A minibinder against diphosphoinositol-polyphosphate diphosphatase

The surface this binder covers on eukaryotic diphosphoinositol-polyphosphate diphosphatase has an extended stretch near the N-terminus, a hydrophobic patch beside it, and a rim rich in lysine and arginine. The binding effects described here all come from structure-based prediction, and neither structures nor outcomes are measured.

Target sequence: MENLEQDDQEQLFIPPLNFAMVAPGVYRSGYPNKKNFPFLKKMGLKSILYLCPEAYPDENLEFLEKYGIKLLHFGINGNKEPFVEIPPHVIRNALVDLLDVRNHPVMIHCNKGKHRTGCLVGCLRKSQQWSLAYIFDEYRRFAGSKVRILDQQFIELFNLDIPYEPKYKPSWL

Starting binder, 69 residues: VVFFVQLDDGAVFQLERVDDDDDDDGDGDDQYQLVFSPRDASDFEEYLERFSEVFQAFLAGDDVFVIFQ

Predicted starting complex, target first:
């Protein structure tokens, strides 16, 4: 008998913290770790859209390489301090990749899946022509008690000139 | 703490409250871990969509039913 395959009987799938579906083929979460890898494999991800500025950990990179998952790295700092702002061009470039079905299924994540992820998702919803009230409802739902006015301002002021490839845009856009 | 939430078609999934850490993104806020067992589902994406809808209703404070402990 070859090496025993993983015993998947009765296996629990554990999503990363704050996991949710954004749209068909698009997901969001907090930072995945080793206990989440069976779940990520089951999802059949083609890519992870990673928003933290730090290098992705070696353990996570090994997992991605093993299963052919592409890392789309758009490192940004959050809107925490008066002089630390999310660069709109980074979000715009991330949206180009996010709005390309060749990268789907894709999972967006930052540290907790709230603020930087919430900014990106909020800008996505603007591209879908959602009202700001509906967009901010979704942002606040995930941010909970940690809503940041600067994140909502970023979403409100974001320019929708996103040069995605129309041929590969999602059907739900 | 563990919450069991039942969908109107009888499907059940489990939420577990997880201790928060003190980092710049989360700053002492609660985090929630979804935990579910595999089922004979023909469409894993469909299960994820249904569970995501219930999770977001829970986050919004809408009526979700805690059916089991």
């Amino acid at each position: 008998m070859e090496n025993l395959e993983q015993d998947d009987q009765e296996q629990l799938f554990i999503p990363p913290l704050n996991f949710a579906m954004v749209a068909p083929g698009v997901y969001r979460s907090g930072y995945p770790n080793k206990k989440n890898f069976p779940f990520l494999k089951k999802m059949g991800l083609k890519s992870i859209l990673y928003l933290c500025p730090e290098a992705y950990p070696d353990e996570n990179l090994e997992f991605l390489e093993k299963y052919g998952i592409k890392l789309l790295h758009f490192g940004i700092n959050g809107n925490k301090e008066p002089f630390v702002e999310i660069p709109p061009h980074v979000i715009r470039n991330a949206l180009v990749d996010l709005l390309d079905v060749r990268n789907h299924p894709v999972m967006i994540h930052c540290n907790k899946g709230k603020h930087r992820t919430g900014c990106l998702v909020g800008c996505l919803r603007k591209s879908q022509q959602w009202s700001l009230a509906y967009i901010f409802d979704e942002y606040r739902r995930f941010a909970g008690s940690k809503v940041r006015i600067l994140d909502q301002q970023f979403i409100e002021l974001f320019n929708l000139d996103i040069p995605y490839e129309p041929k590969y845009k999602p059907s739900w856009l | 703490v563990v919450f069991f939430v039942q969908l109107d078609d009888g499907a059940v999934f489990q939420l577990e409250r997880v201790d928060d850490d003190d980092d710049d993104d989360g700053d002492g806020d609660d985090q929630y871990q979804l935990v579910f067992s595999p089922r004979d589902a023909s469409d894993f994406e469909e299960y994820l969509e249904r569970f995501s809808e219930v999770f977001q209703a829970f986050l919004a404070g809408d009526d979700v039913f805690v059916i089991f402990q």

The binder's third strand runs along target Phe13 to Leu17. Its helix lies across target Phe19, Met21, Phe39 and Met43, reaching Arg141 and Phe142, while an aspartate-rich loop meets target Lys112, Lys114 and Lys146. Each mutant is made from, and compared with, the best design so far, called the incumbent.

With L59Y, the binder likely ranks below the incumbent. Binder Leu59, on the helix, rests against target Arg141 and Phe142. The mutant cannot be placed reliably, so its contacts are unknown, but tyrosine may be too bulky here.

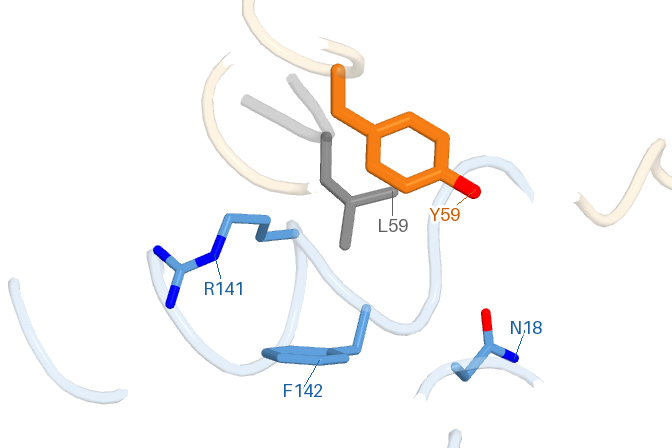
L59Y near target Asn18, Arg141 and Phe142, with the old side chain gray, the new one orange and target residues blue. Here and below, any dashes link polar atoms that lie close in one sampled model; a bond that most other predictions lack is treated as absent in the text.

The predicted interaction between the target and the D24W+L59D mutant suffers. Binder Asp24, in the loop, has a backbone hydrogen bond to target Arg148, and Leu59 supplies nonpolar packing. No dependable pose emerges. Removing an acid near the basic rim or putting one against target Phe142 could each be costly.

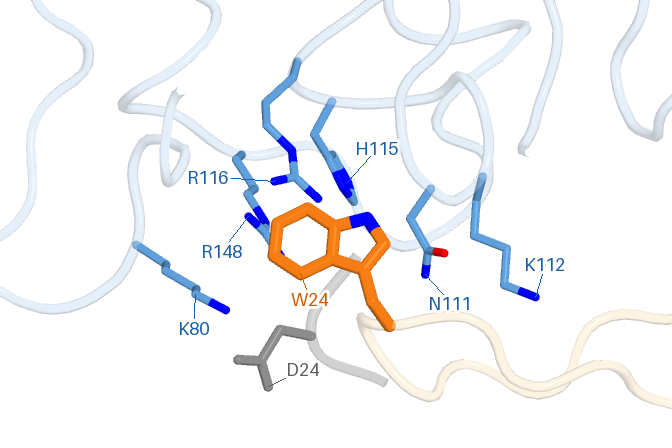
D24W with target Lys112, His115, Arg116 and Arg148.

Where Y32S+L48Q+E49K is made, computed affinity slips. Binder Tyr32 only grazes target Leu17 and Asn18, and Glu49 leans on target Met21, but Leu48 nestles among target Phe19, Tyr27, Phe39 and Met43. The mutant's placement is uncertain. A polar glutamine in that greasy patch is a plausible culprit, though it is not tested alone.

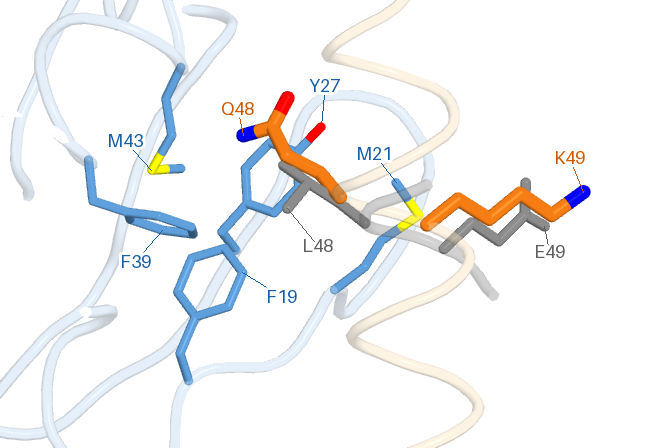
L48Q+E49K with target Phe19, Met21, Tyr27, Phe39 and Met43.

For E45M+L48V, the affinity prediction is an improvement over the incumbent. On the helix, binder Glu45 hardly reaches the target, whereas Met45 lies against target Tyr27 and Met43. The smaller Val48 keeps target Phe19 and Phe39 but gives up those two, so the pair seems to share out the patch. Binder Phe44 also gains target Phe13, and Asp25 forms a salt bridge with target Arg148. Both changes are carried forward.

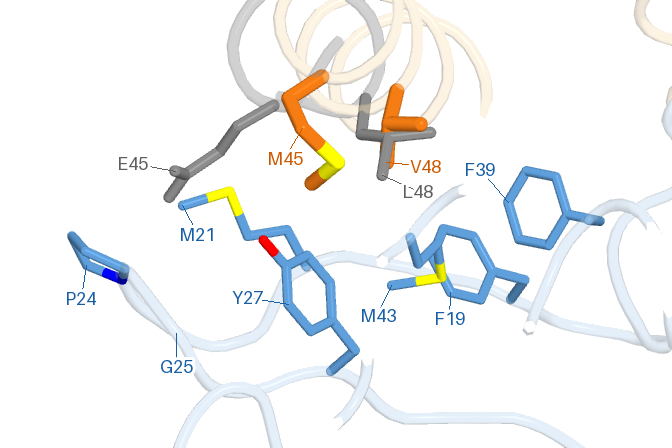
E45M+L48V with target Phe19, Tyr27, Phe39 and Met43.

The calculations indicate that F36W+F44D strongly disfavors complex formation. Binder Phe36 pairs its backbone with target Phe13 and touches its ring, while Phe44 contacts target Phe13, Phe39, Lys42 and Met43. The mutant finds no trustworthy pose. Aspartate would put charge into an aromatic cluster, and tryptophan might crowd it.

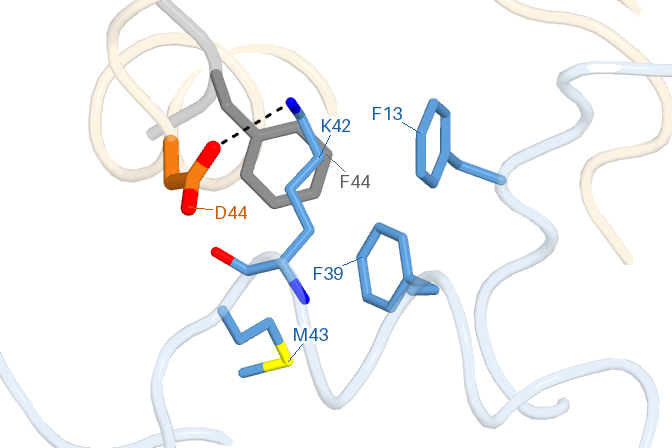
F44D with target Phe13, Phe39, Lys42 and Met43.

With V18P, the binder likely ranks alongside the incumbent. At this stage, neither valine nor proline at this second-strand position keeps a steady hold on the target. Loop contacts shuffle, including loss of the salt bridge from binder Asp25 to target Arg148, which suggests that it contributes little. Val18 stays.

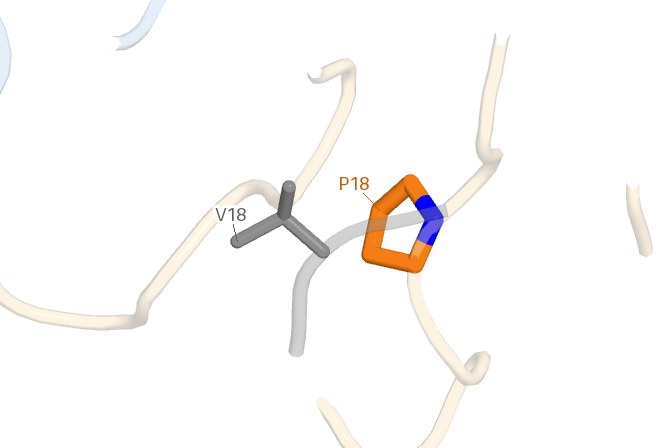
V18P, with the old binder laid onto the new pose and no target residue close enough to draw.

The modelled interaction between the target and the Q31N+V35I+D43L mutant benefits greatly. On the third strand, binder Gln31 rests on target Leu17, whereas the shorter Asn31 hydrogen-bonds to target Asn18. Ile35 touches target Leu12 as valine did, and helix position 43 has no lasting contact before or after. The backbones of binder Tyr32 and Asp30 gain hydrogen bonds to target Asn18 and Lys114 respectively, while Asp27 lets go of target Lys146. Better anchoring of the strand may explain the gain, but no single change can claim it. All three are kept.

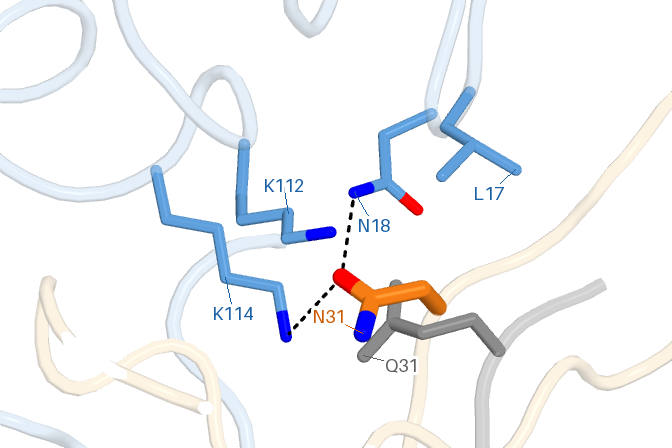
Q31N with target Leu17, Asn18, Lys112 and Lys114.

Where D20R+Q33F+Q56E is made, predicted affinity drops sharply. In the incumbent, binder Asp20 forms a salt bridge with target Lys112, Gln33 hydrogen-bonds to target Lys35 and the Pro15 backbone, and Gln56 to target Arg141 and the Met21 backbone. The new complex is poorly defined. Arginine could repel the lysine, and neither phenylalanine nor glutamate can donate a side-chain hydrogen bond as glutamine does.

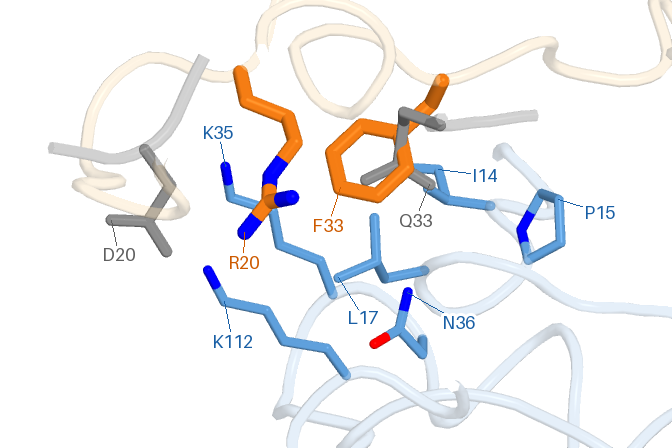
D20R+Q33F with target Ile14, Pro15, Leu17, Lys35 and Lys112.

For L34F+A41I+F55N, the affinity prediction is a steep decline from the incumbent. Binder Leu34 sits on target Pro15, Ala41 brushes target Lys42, and Phe55 covers target Asn18 and Phe19. With no reliable pose, the cause is open: asparagine sacrifices a broad nonpolar face, while the other changes add bulk.

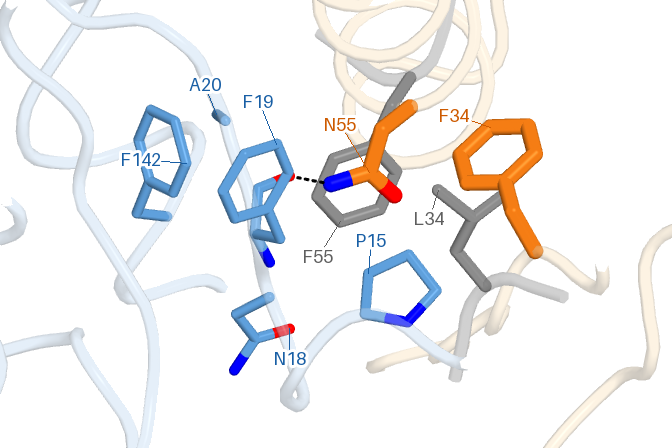
L34F+F55N with target Pro15, Asn18, Phe19 and Phe142.

The calculations indicate that V48P+F51P+S52E heavily disfavors complex formation. Binder Val48 occupies the hydrophobic patch, Phe51 skims target Phe19, and Ser52 fits against target Ala20 and Met21, hydrogen-bonding to the latter's backbone. The mutant has no settled placement. Two prolines probably disrupt the helix, and glutamate may not fit where serine does.

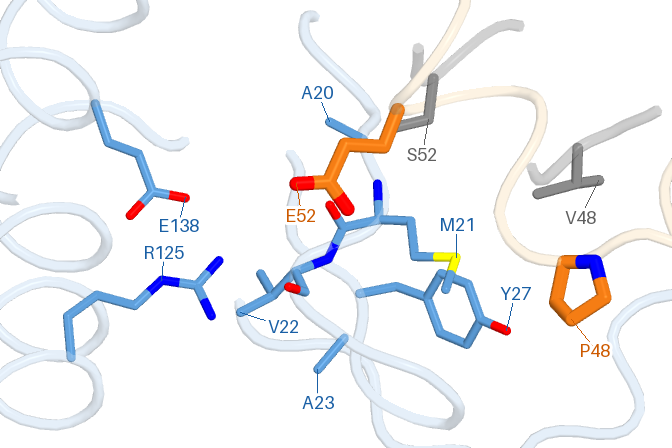
V48P+S52E laid onto the earlier design's pose, with target Ala20, Met21, Tyr27 and Glu138.

With P38Y+F55M+L59D, the binder likely ranks far below the incumbent. Binder Pro38 touches target Phe13, while Phe55 and Leu59 hold the later part of the helix to the target. No pose is convincing. Both mutants containing L59D fare worse, consistent with a need for nonpolar packing there, although neither isolates it.

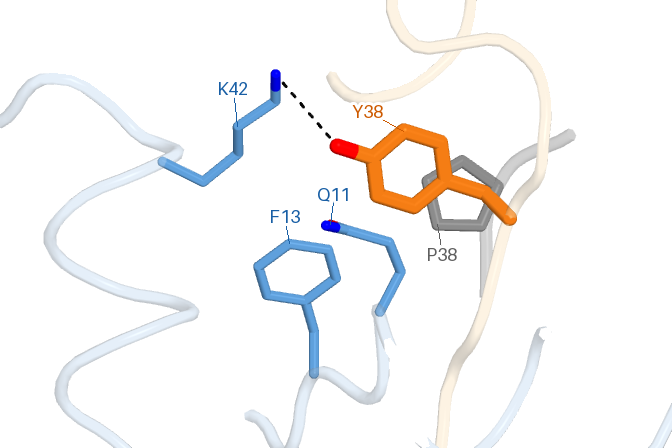
P38Y with target Gln11, Phe13 and Lys42.

The predicted interaction between the target and the D23Q+Y32T+Q56L mutant suffers badly. Binder Asp23 is only marginally in contact with target Lys146, and Tyr32 bonds to target Asn18 through its backbone, which threonine could in principle do too. Leucine, however, cannot make Gln56's side-chain hydrogen bonds. That loss may matter, but the mutant's position is too uncertain to tell.

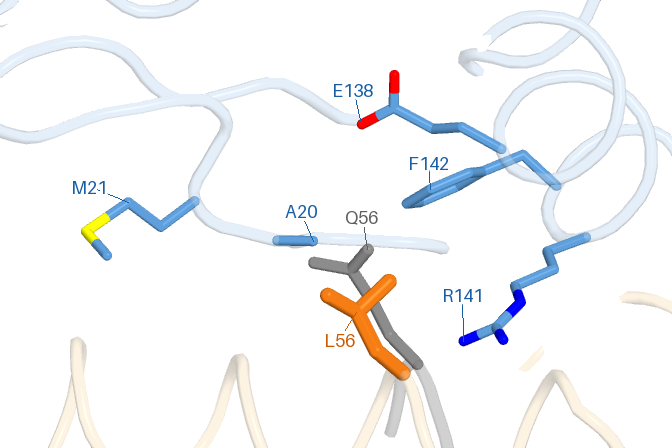
Q56L with target Ala20, Met21, Arg141 and Phe142.

Where P38I is made, computed affinity climbs. At the end of the third strand, Ile38 keeps proline's contact with target Phe13 and adds a backbone-to-backbone hydrogen bond with target Gln11. Proline lacks a backbone NH, so replacing it plausibly extends the strand pairing. Tyrosine also has that NH, but is bulkier and came with other changes. Hydrogen bonds from binder Ser37 to target Gln11 and from Gln56 to target Arg141 disappear. Ile38 joins the incumbent.

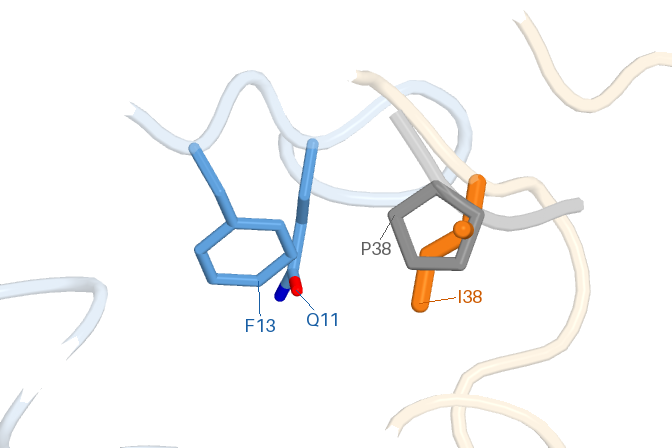
P38I with target Gln11 and Phe13.

For S52D, the affinity prediction is a large decline from the incumbent. Binder Ser52 tucks against target Ala20 and Met21 and bonds to the Met21 backbone, whereas Asp52 makes no stable contact. The binder appears to shift: Phe51 picks up target Pro15 and Phe39, but the Tyr32 pairing with target Asn18 and hydrogen bonds to target Lys114 are lost. As the glutamate mutant also hints, this site seems too tight for an acid.

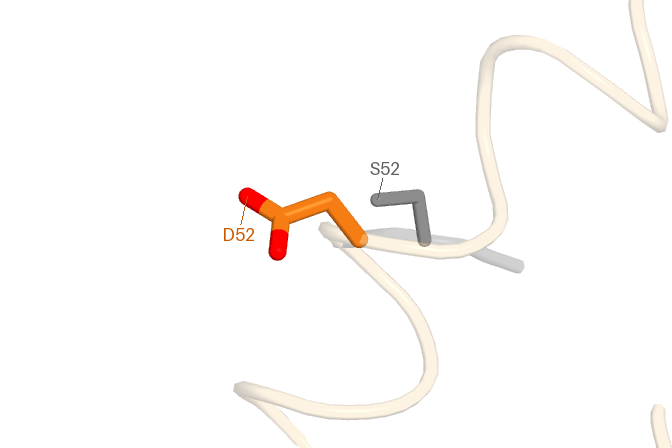
S52D, with the old binder laid onto the new pose and no target residue close enough to draw.

The calculations indicate that F4E+E49R is about neutral toward complex formation. Binder position 4, on the first strand, stays clear of the interface. Arg49 leans on target Met21 just as Glu49 does, suggesting that this contact depends little on charge. Neither change is kept.

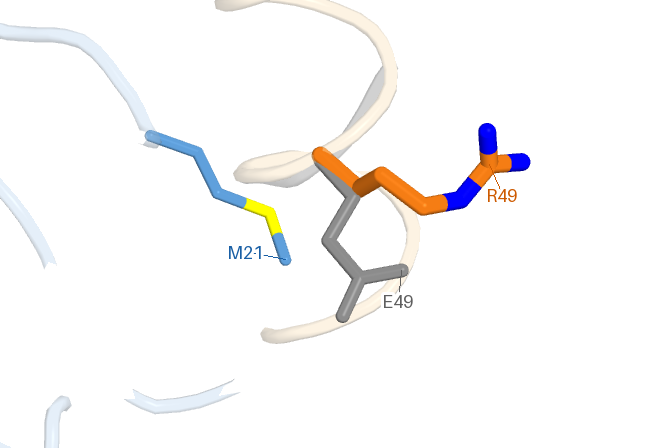
E49R with target Met21.

The best design overall carries Q31N+V35I+P38I+D43L+E45M+L48V and is predicted to bind far better than the start, with a confidently modelled interface.

Final binder: VVFFVQLDDGAVFQLERVDDDDDDDGDGDDNYQLIFSIRDASLFMEYVERFSEVFQAFLAGDDVFVIFQ

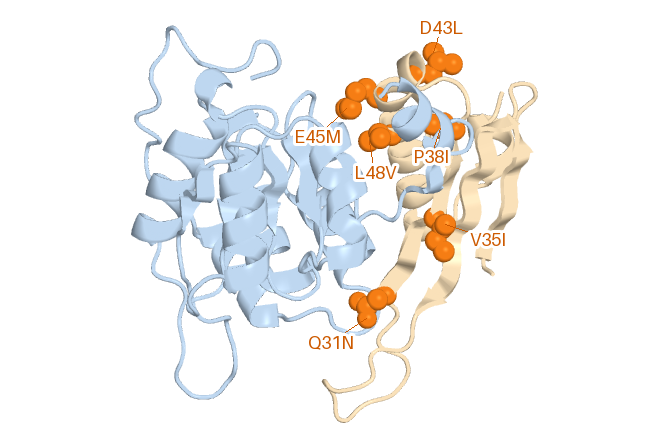
The final complex, with the target pale blue, the binder pale orange and side chains that differ from the start as orange spheres.

For this target, the predictions favor a strand whose backbone pairs with target Gln11, Phe13 and Asn18 through binder positions 38, 36 and 32, with isoleucine preferred to proline at 38. The favored design has side-chain amides at 31 and 33 for hydrogen bonding, and loop aspartates near the target's lysines.

On the helix, the predictions favor nonpolar side chains at 44, 45 and 48 over target Phe19, Tyr27, Phe39 and Met43, with Phe55 and Leu59 continuing the packing. Small Ser52 and longer Gln56 hold the target Met21 backbone, while position 49 seems to tolerate either charge. The clearest things to avoid are aspartate at 52 and tyrosine at 59, each tested alone. Evidence from combined changes also argues against helix prolines and polar residues on the hydrophobic face.